# Varying a nanobody against a PqqD family protein

The target is a PqqD family protein from Alteromonadaceae.

Target sequence: MPNKPNAVKLAESALVQKVSEEMVILDVNNGQYYTLNEVAADMVELVRLGSSTDEIVNAICSQYDAKESEVEADLHALLATLLDKQLVYSVD

Starting nanobody, numbered sequentially along the chain: QVQLQESGGGLVQAGGSLRLSCAASGNSVSDNIMGWYRQAPGKEREFVASILSSGSTFYADSVKGRFTISRDNAKNTVYLQMNSLKPEDTAVYYCAVIQKKDIFGDDEDDYWGQGTQVTVSS

Predicted complex (target, then binder):
Amino acid sequence: MPNKPNAVKLAESALVQKVSEEMVILDVNNGQYYTLNEVAADMVELVRLGSSTDEIVNAICSQYDAKESEVEADLHALLATLLDKQLVYSVD
Amino acid sequence: QVQLQESGGGLVQAGGSLRLSCAASGNSVSDNIMGWYRQAPGKEREFVASILSSGSTFYADSVKGRFTISRDNAKNTVYLQMNSLKPEDTAVYYCAVIQKKDIFGDDEDDYWGQGTQVTVSS
Repeated sequence: MPNKPNAVKLAESALVQKVSEEMVILDVNNGQYYTLNEVAADMVELVRLGSSTDEIVNAICSQYDAKESEVEADLHALLATLLDKQLVYSVD
Repeated sequence: QVQLQESGGGLVQAGGSLRLSCAASGNSVSDNIMGWYRQAPGKEREFVASILSSGSTFYADSVKGRFTISRDNAKNTVYLQMNSLKPEDTAVYYCAVIQKKDIFGDDEDDYWGQGTQVTVSS
């Protein structure tokens, strides 16, 4: 999709910490903390490791036995939200 | 339900130091993320520092190296040691329990204290 990033990186202001089975993201610019459910946390971990959107979709489909179209939609919603909050940025 | 009371603000000359305290009552905050924020007149509220339940700390770039956040769980209290104060540090300082918000959730306000004025004269 022309308006969707192929790859993103965590912003320097986005500090992440895994707590039990959840991920917490601190935005040091505004001091807000966000929680991610287990699936979203796995997606963000793959972003942190440098995975492409296609690689993330494949890994999540395998791990959760989920339909590719549902995972793709969930990933795009997550990335759109993270971009809007400036917690990630596009590198393409 | 947690109630927060800041103290330790005041007037200080540039280069001086102040220590802010935030006493929590009602419930223990030892499992919470605690933070300090500040707002100068006519400006946006900005993040100053936070401390996680693990003891990990984070600072805004503008105060890094000058300010230190700490907590005393036995006293249910969070501190902000402010050294090498500058006139641009003048603001009302707020203590907060930082709510962990679901990434897709509604914007709900963090739980705030009343604030304490810090004024740094040149």

All structures and binding outcomes here are computed, not measured.

## S50I/I103F

Problem: Is the binder predicted to attach better after S50I/I103F?

Solution: No, less well. Neither the starting design nor this variant, changed in the binding loops CDR2 and CDR3, can be placed reliably on the target, so contacts offer no explanation. The starting design remains the reference for comparison.

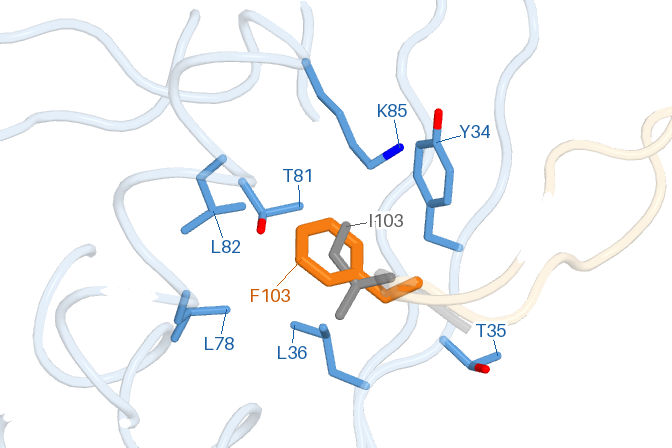
I103F near target Tyr34, Leu36 and Leu82, with the old side chain gray, the new one orange and target residues blue. These views use one predicted model apiece and draw its polar contacts as dashes; the text counts only contacts that most of the models share.

## I98N/D110S

Problem: Is predicted binding weaker or stronger with I98N/D110S?

Solution: Much stronger, and this variant becomes the reference. A definite binding pose emerges: in CDR3, Asn98 hydrogen-bonds to the backbone of target Gly31 and rests against target Tyr33, while Ser110 grazes that glycine. Neither change can be credited separately.

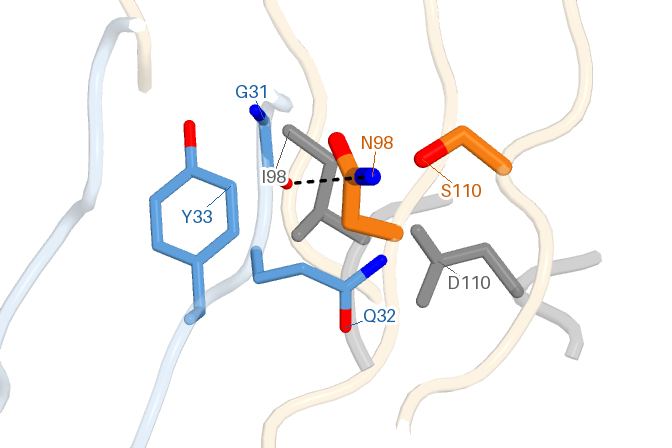
I98N/D110S beside target Gly31, Gln32 and Tyr33.

## F104Y

Problem: What would you anticipate from F104Y?

Solution: Essentially no change in predicted binding, so the reference stays. Phe104 in CDR3 lies against Ala77, Leu78 and Thr81 of a target helix; tyrosine keeps only Thr81. Binder Ile103 also loses target Leu78, perhaps offset by binder Ser50 meeting target Tyr33.

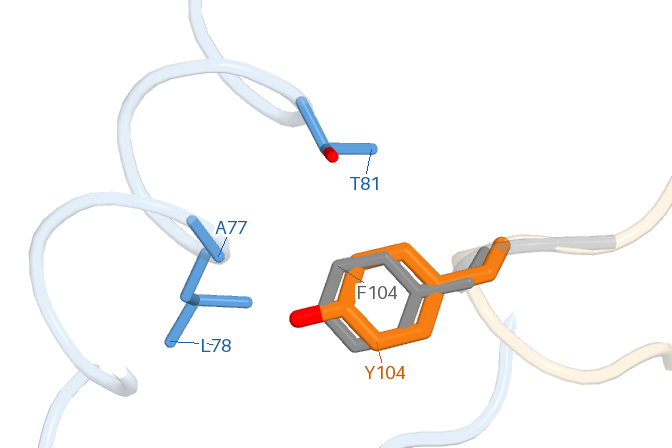
F104Y beside target Ala77, Leu78 and Thr81.

## K101G

Problem: What is your call on K101G: keep, cut or indifferent?

Solution: Cut; predicted binding worsens. Glycine preserves this CDR3 position's backbone hydrogen bonds with target Tyr33 and Thr35, but loses lysine's packing against target Tyr34. That loss, or glycine's flexibility, may be the cost.

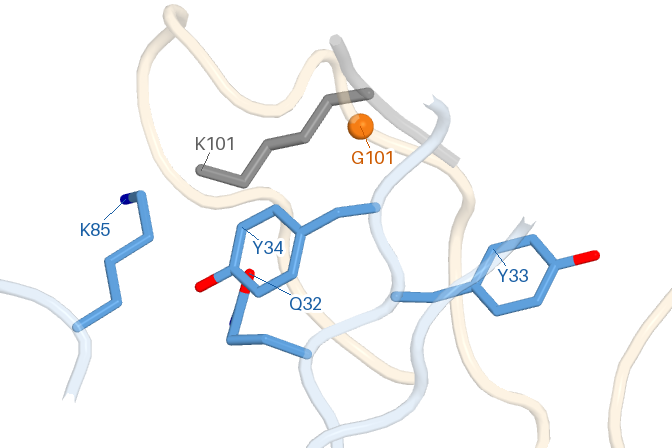
K101G near target Gln32, Tyr33, Tyr34 and Lys85.

## Q99P/D102E

Problem: With Q99P/D102E, does the binder hold on any differently?

Solution: Not really; the predicted hold is similar, and the reference stays. Both CDR3 positions still only brush the target. Binder Lys101 loses its backbone bond with target Tyr33, and binder Asp107 its packing against target Gln32, with no evident net penalty.

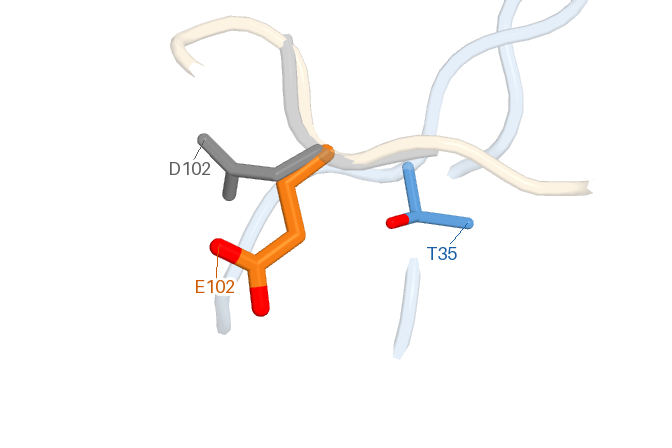
D102E beside target Thr35.

## I103L

Problem: How would you characterise the outcome of I103L?

Solution: Severely impaired predicted binding, so Ile103 stays. This CDR3 residue nestles among target Tyr34, Leu36, Leu78, Leu82 and Lys85 and pairs its backbone with target Thr35. With leucine, no reliable pose remains. Both side chains are hydrophobic and equal in size, so the position of the branch probably matters.

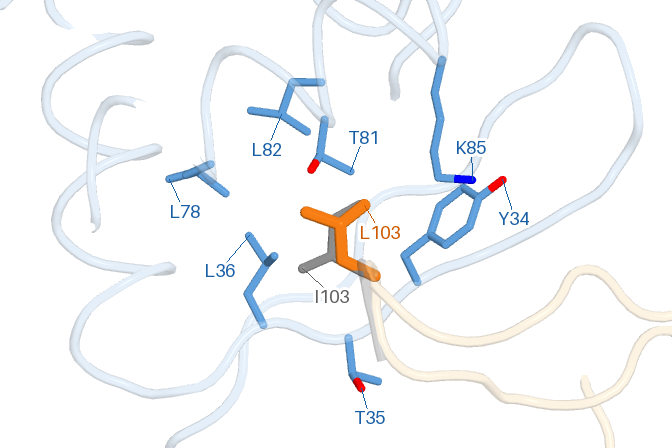
I103L near target Tyr34, Leu36, Leu78 and Leu82.

## K101Y

Problem: Does K101Y help the binder attach?

Solution: No, it is predicted to attach far less well, and the change is dropped. Binder Lys101 lies along the target strand from Tyr33 to Thr35, whereas the variant cannot be placed with confidence. Since glycine also does worse, a long, slender side chain may fit best.

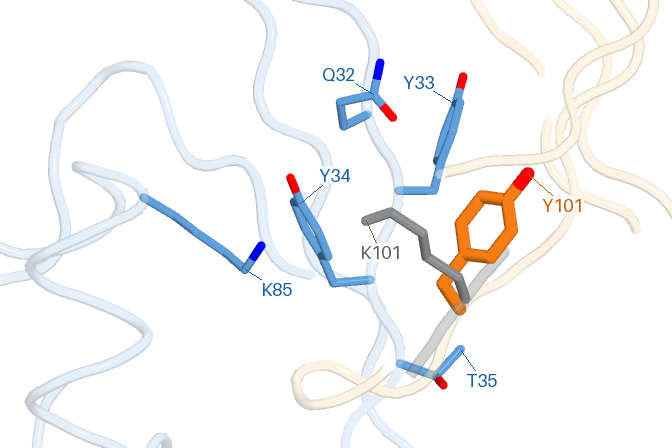
K101Y near target Tyr33, Tyr34 and Thr35.

## Q99P

Problem: Weaker or stronger: the binder with Q99P alone?

Solution: Stronger in the prediction, making this the new reference. Proline, like glutamine, only skims target Tyr33. Elsewhere, binder Tyr37 gains packing with target Val28 and binder Lys101 a hydrogen bond to target Gln32, while binder Ile103 loses target Leu78. Proline restricts the backbone and may help by shaping CDR3.

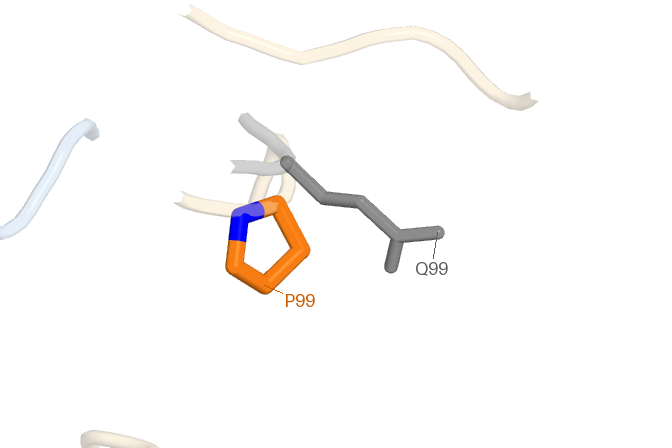
Q99P, with no target residue close enough to draw.

## T57I/I103Y

Problem: If you try T57I/I103Y, what do you expect?

Solution: A steep decline in predicted binding; neither change is kept. In the reference, the backbone of CDR2's Thr57 bonds to target Gln17, and binder Ile103 sits between the target's strand and helix. The variant has no dependable pose. Tyrosine may crowd that site, but its effect is not isolated.

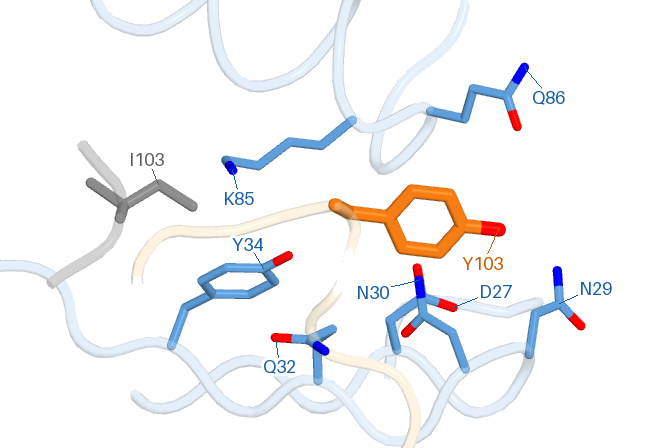
I103Y laid onto the reference's pose, near target Gln32, Tyr34 and Lys85.

## F58T

Problem: Keep, cut or indifferent: where does F58T belong?

Solution: Cut; predicted binding worsens greatly. Phe58 in CDR2 covers Leu15, Val16, Gln17, Val24 and Leu26 on the target's strands. Threonine offers a hydrogen bond to Gln17 instead, apparently a poor trade on this mostly hydrophobic surface. Binder Ile33 also loses target Leu26.

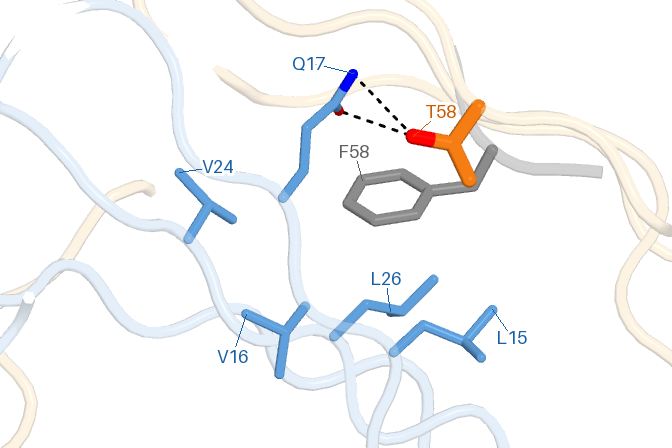
F58T beside target Leu15, Val16, Gln17, Val24 and Leu26.

## N98F

Problem: Does swapping in N98F alter the binder's hold?

Solution: Yes, it loses much of its predicted hold, so Asn98 stays. Phenylalanine contacts target Gly31 and Tyr33 but cannot make asparagine's hydrogen bond to the Gly31 backbone. Binder Ile33 and Leu52 also lose packing, suggesting that the ring disturbs the wider fit.

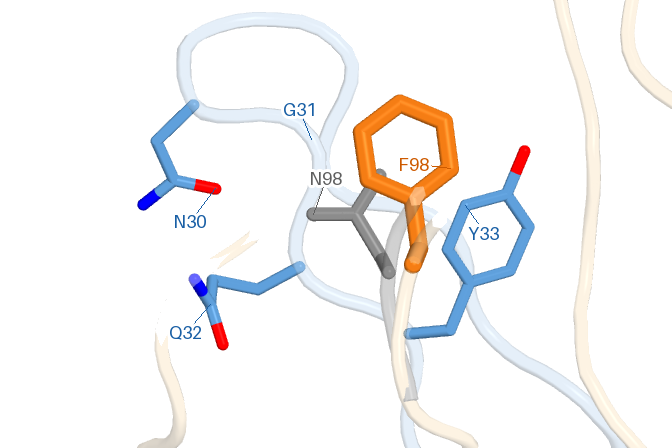
N98F beside target Asn30, Gly31, Gln32 and Tyr33.

## N98Q/K100N

Problem: How would you describe binding after N98Q/K100N?

Solution: Greatly impaired in the prediction, so the reference stands. Binder Asn98 bonds to target Gly31, and binder Lys100 forms a salt bridge with target Glu22; the variant finds no convincing pose. Glutamine's extra length, the lost charge or both could be responsible.

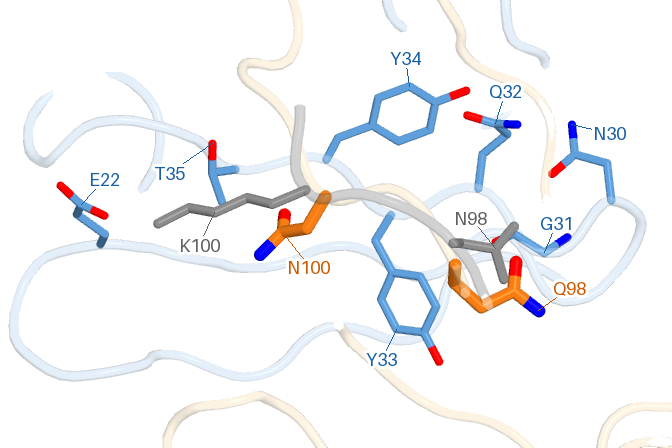
N98Q/K100N near target Glu22, Gly31, Tyr33 and Thr35.

## E108Q

Problem: Does the binder attach better after E108Q?

Solution: No, predicted attachment is about as before, and the reference stays. This CDR3 position bonds to target Gln32 through its backbone in both designs, which probably explains why the charge matters little.

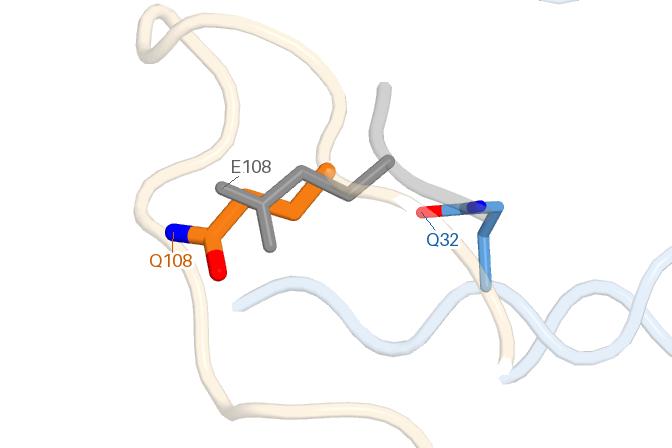
E108Q beside target Gln32.

## K100L/F104G

Problem: Does K100L/F104G make binding weaker or stronger?

Solution: Weaker, as modelled, and both changes are dropped. Binder Leu100 adds packing against target Val24 and Tyr34 but gives up the salt bridge to target Glu22. Binder Gly104 has no side chain to reach the target helix. Either loss might outweigh the gains, and other contacts shift too.

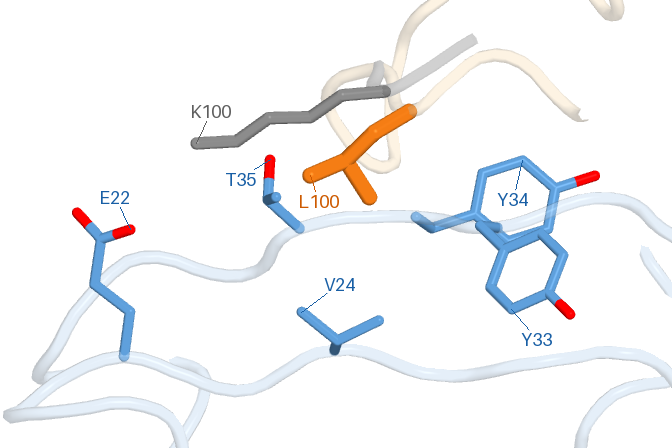
K100L near target Glu22, Val24, Tyr33 and Thr35.

## F104Y with Pro99 present

Problem: What do you anticipate from F104Y in the current reference?

Solution: An improvement in predicted binding, and the variant becomes the reference. Binder Tyr104 lies against target Leu78 and Thr81 and hydrogen-bonds to the Leu78 backbone. Binder Asn98 switches its bond from the backbone of target Gly31 to that of Tyr33, where binder Lys101 gains one too. The same change is neutral without Pro99, so the benefit may depend on loop shape.

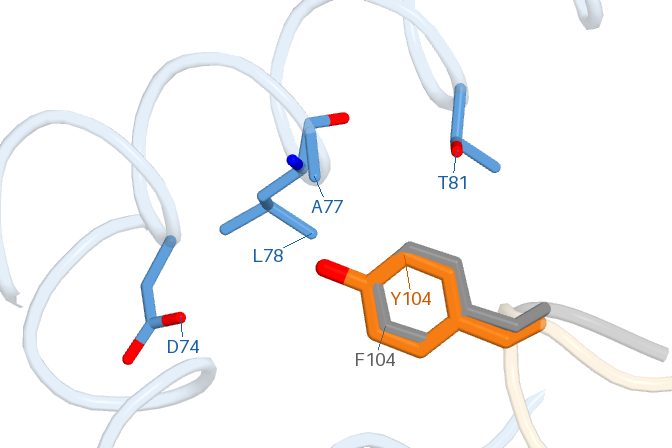
F104Y beside target Asp74, Ala77, Leu78 and Thr81.

## N32D

Problem: Would you keep N32D, cut it or be indifferent?

Solution: Cut it; predicted binding falls sharply. Asn32 in CDR1 only grazes target Tyr33, and aspartate makes no lasting contact. The damage seems indirect, perhaps from the added charge: binder Ile33 loses target Leu26, and the bond from binder Asn98 returns from target Tyr33 to Gly31.

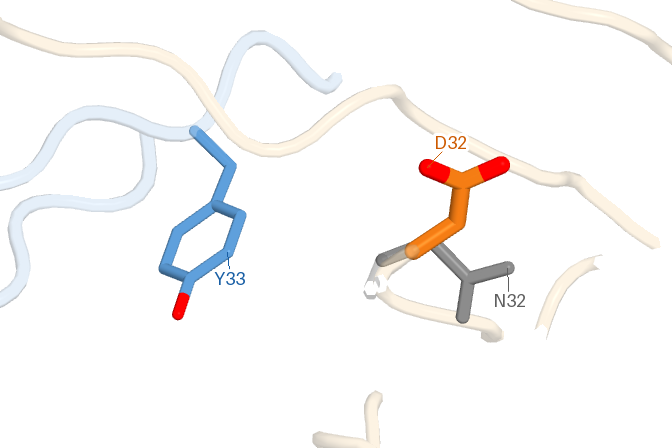
N32D beside target Tyr33.

## D102E

Problem: With D102E alone, does the binder hold on differently?

Solution: Yes, its predicted hold is far weaker, so Asp102 stays. Either residue makes only glancing contact with target Tyr34 and Thr35, which explains little. However, binder Asn98 and Lys101 lose their bonds to the backbone of target Tyr33, suggesting that the longer side chain unsettles CDR3. This may also be why Q99P gains nothing when paired with D102E.

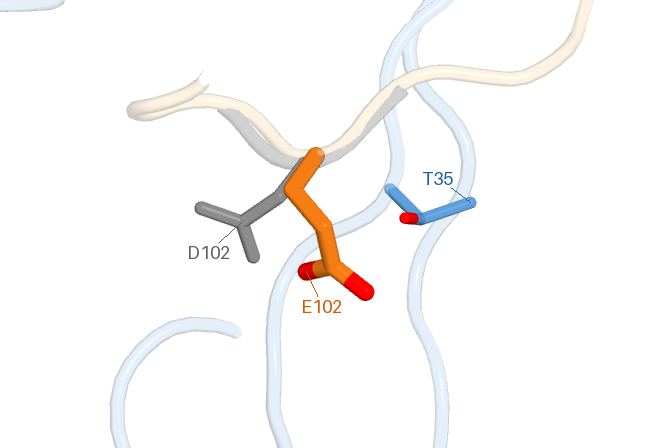
D102E beside target Thr35.

## What this target wants from a binder

The best design carries I98N/Q99P/F104Y/D110S and is predicted to bind far better than the start.

Final sequence: QVQLQESGGGLVQAGGSLRLSCAASGNSVSDNIMGWYRQAPGKEREFVASILSSGSTFYADSVKGRFTISRDNAKNTVYLQMNSLKPEDTAVYYCAVNPKKDIYGDDEDSYWGQGTQVTVSS

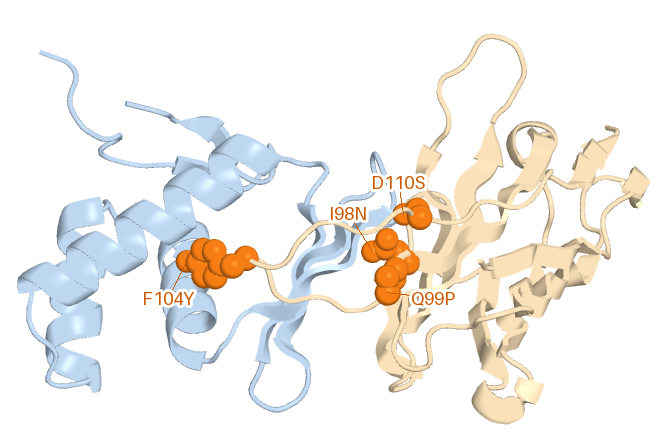
The final complex, with the target pale blue, the binder pale orange and side chains that differ from the start as orange spheres.

The predictions favor a CDR3 that hydrogen-bonds along the target strand from Gly31 to Thr35. Within that loop they favor a compact, polar Asn98, a rigid Pro99 and a slender Lys101. Binder Ile103 fits between strand and helix, and with Pro99 present, Tyr104 gives the helix both packing and a hydrogen bond. Binder Lys100 pairs with target Glu22 and binder Ser110 bonds to the backbone of target Asn30, though neither position is tested alone.

Outside CDR3, the predictions favor an aromatic Phe58 over the target's hydrophobic strands. Binder Ile33, Tyr37, Phe47 and Leu52 extend that cover.

The changes to avoid are shrinking binder Phe58, putting a ring at 98 or 101, removing the side chain at 101 and reshaping Ile103. Light contact does not make a position free to vary: both N32D and D102E carry large predicted penalties.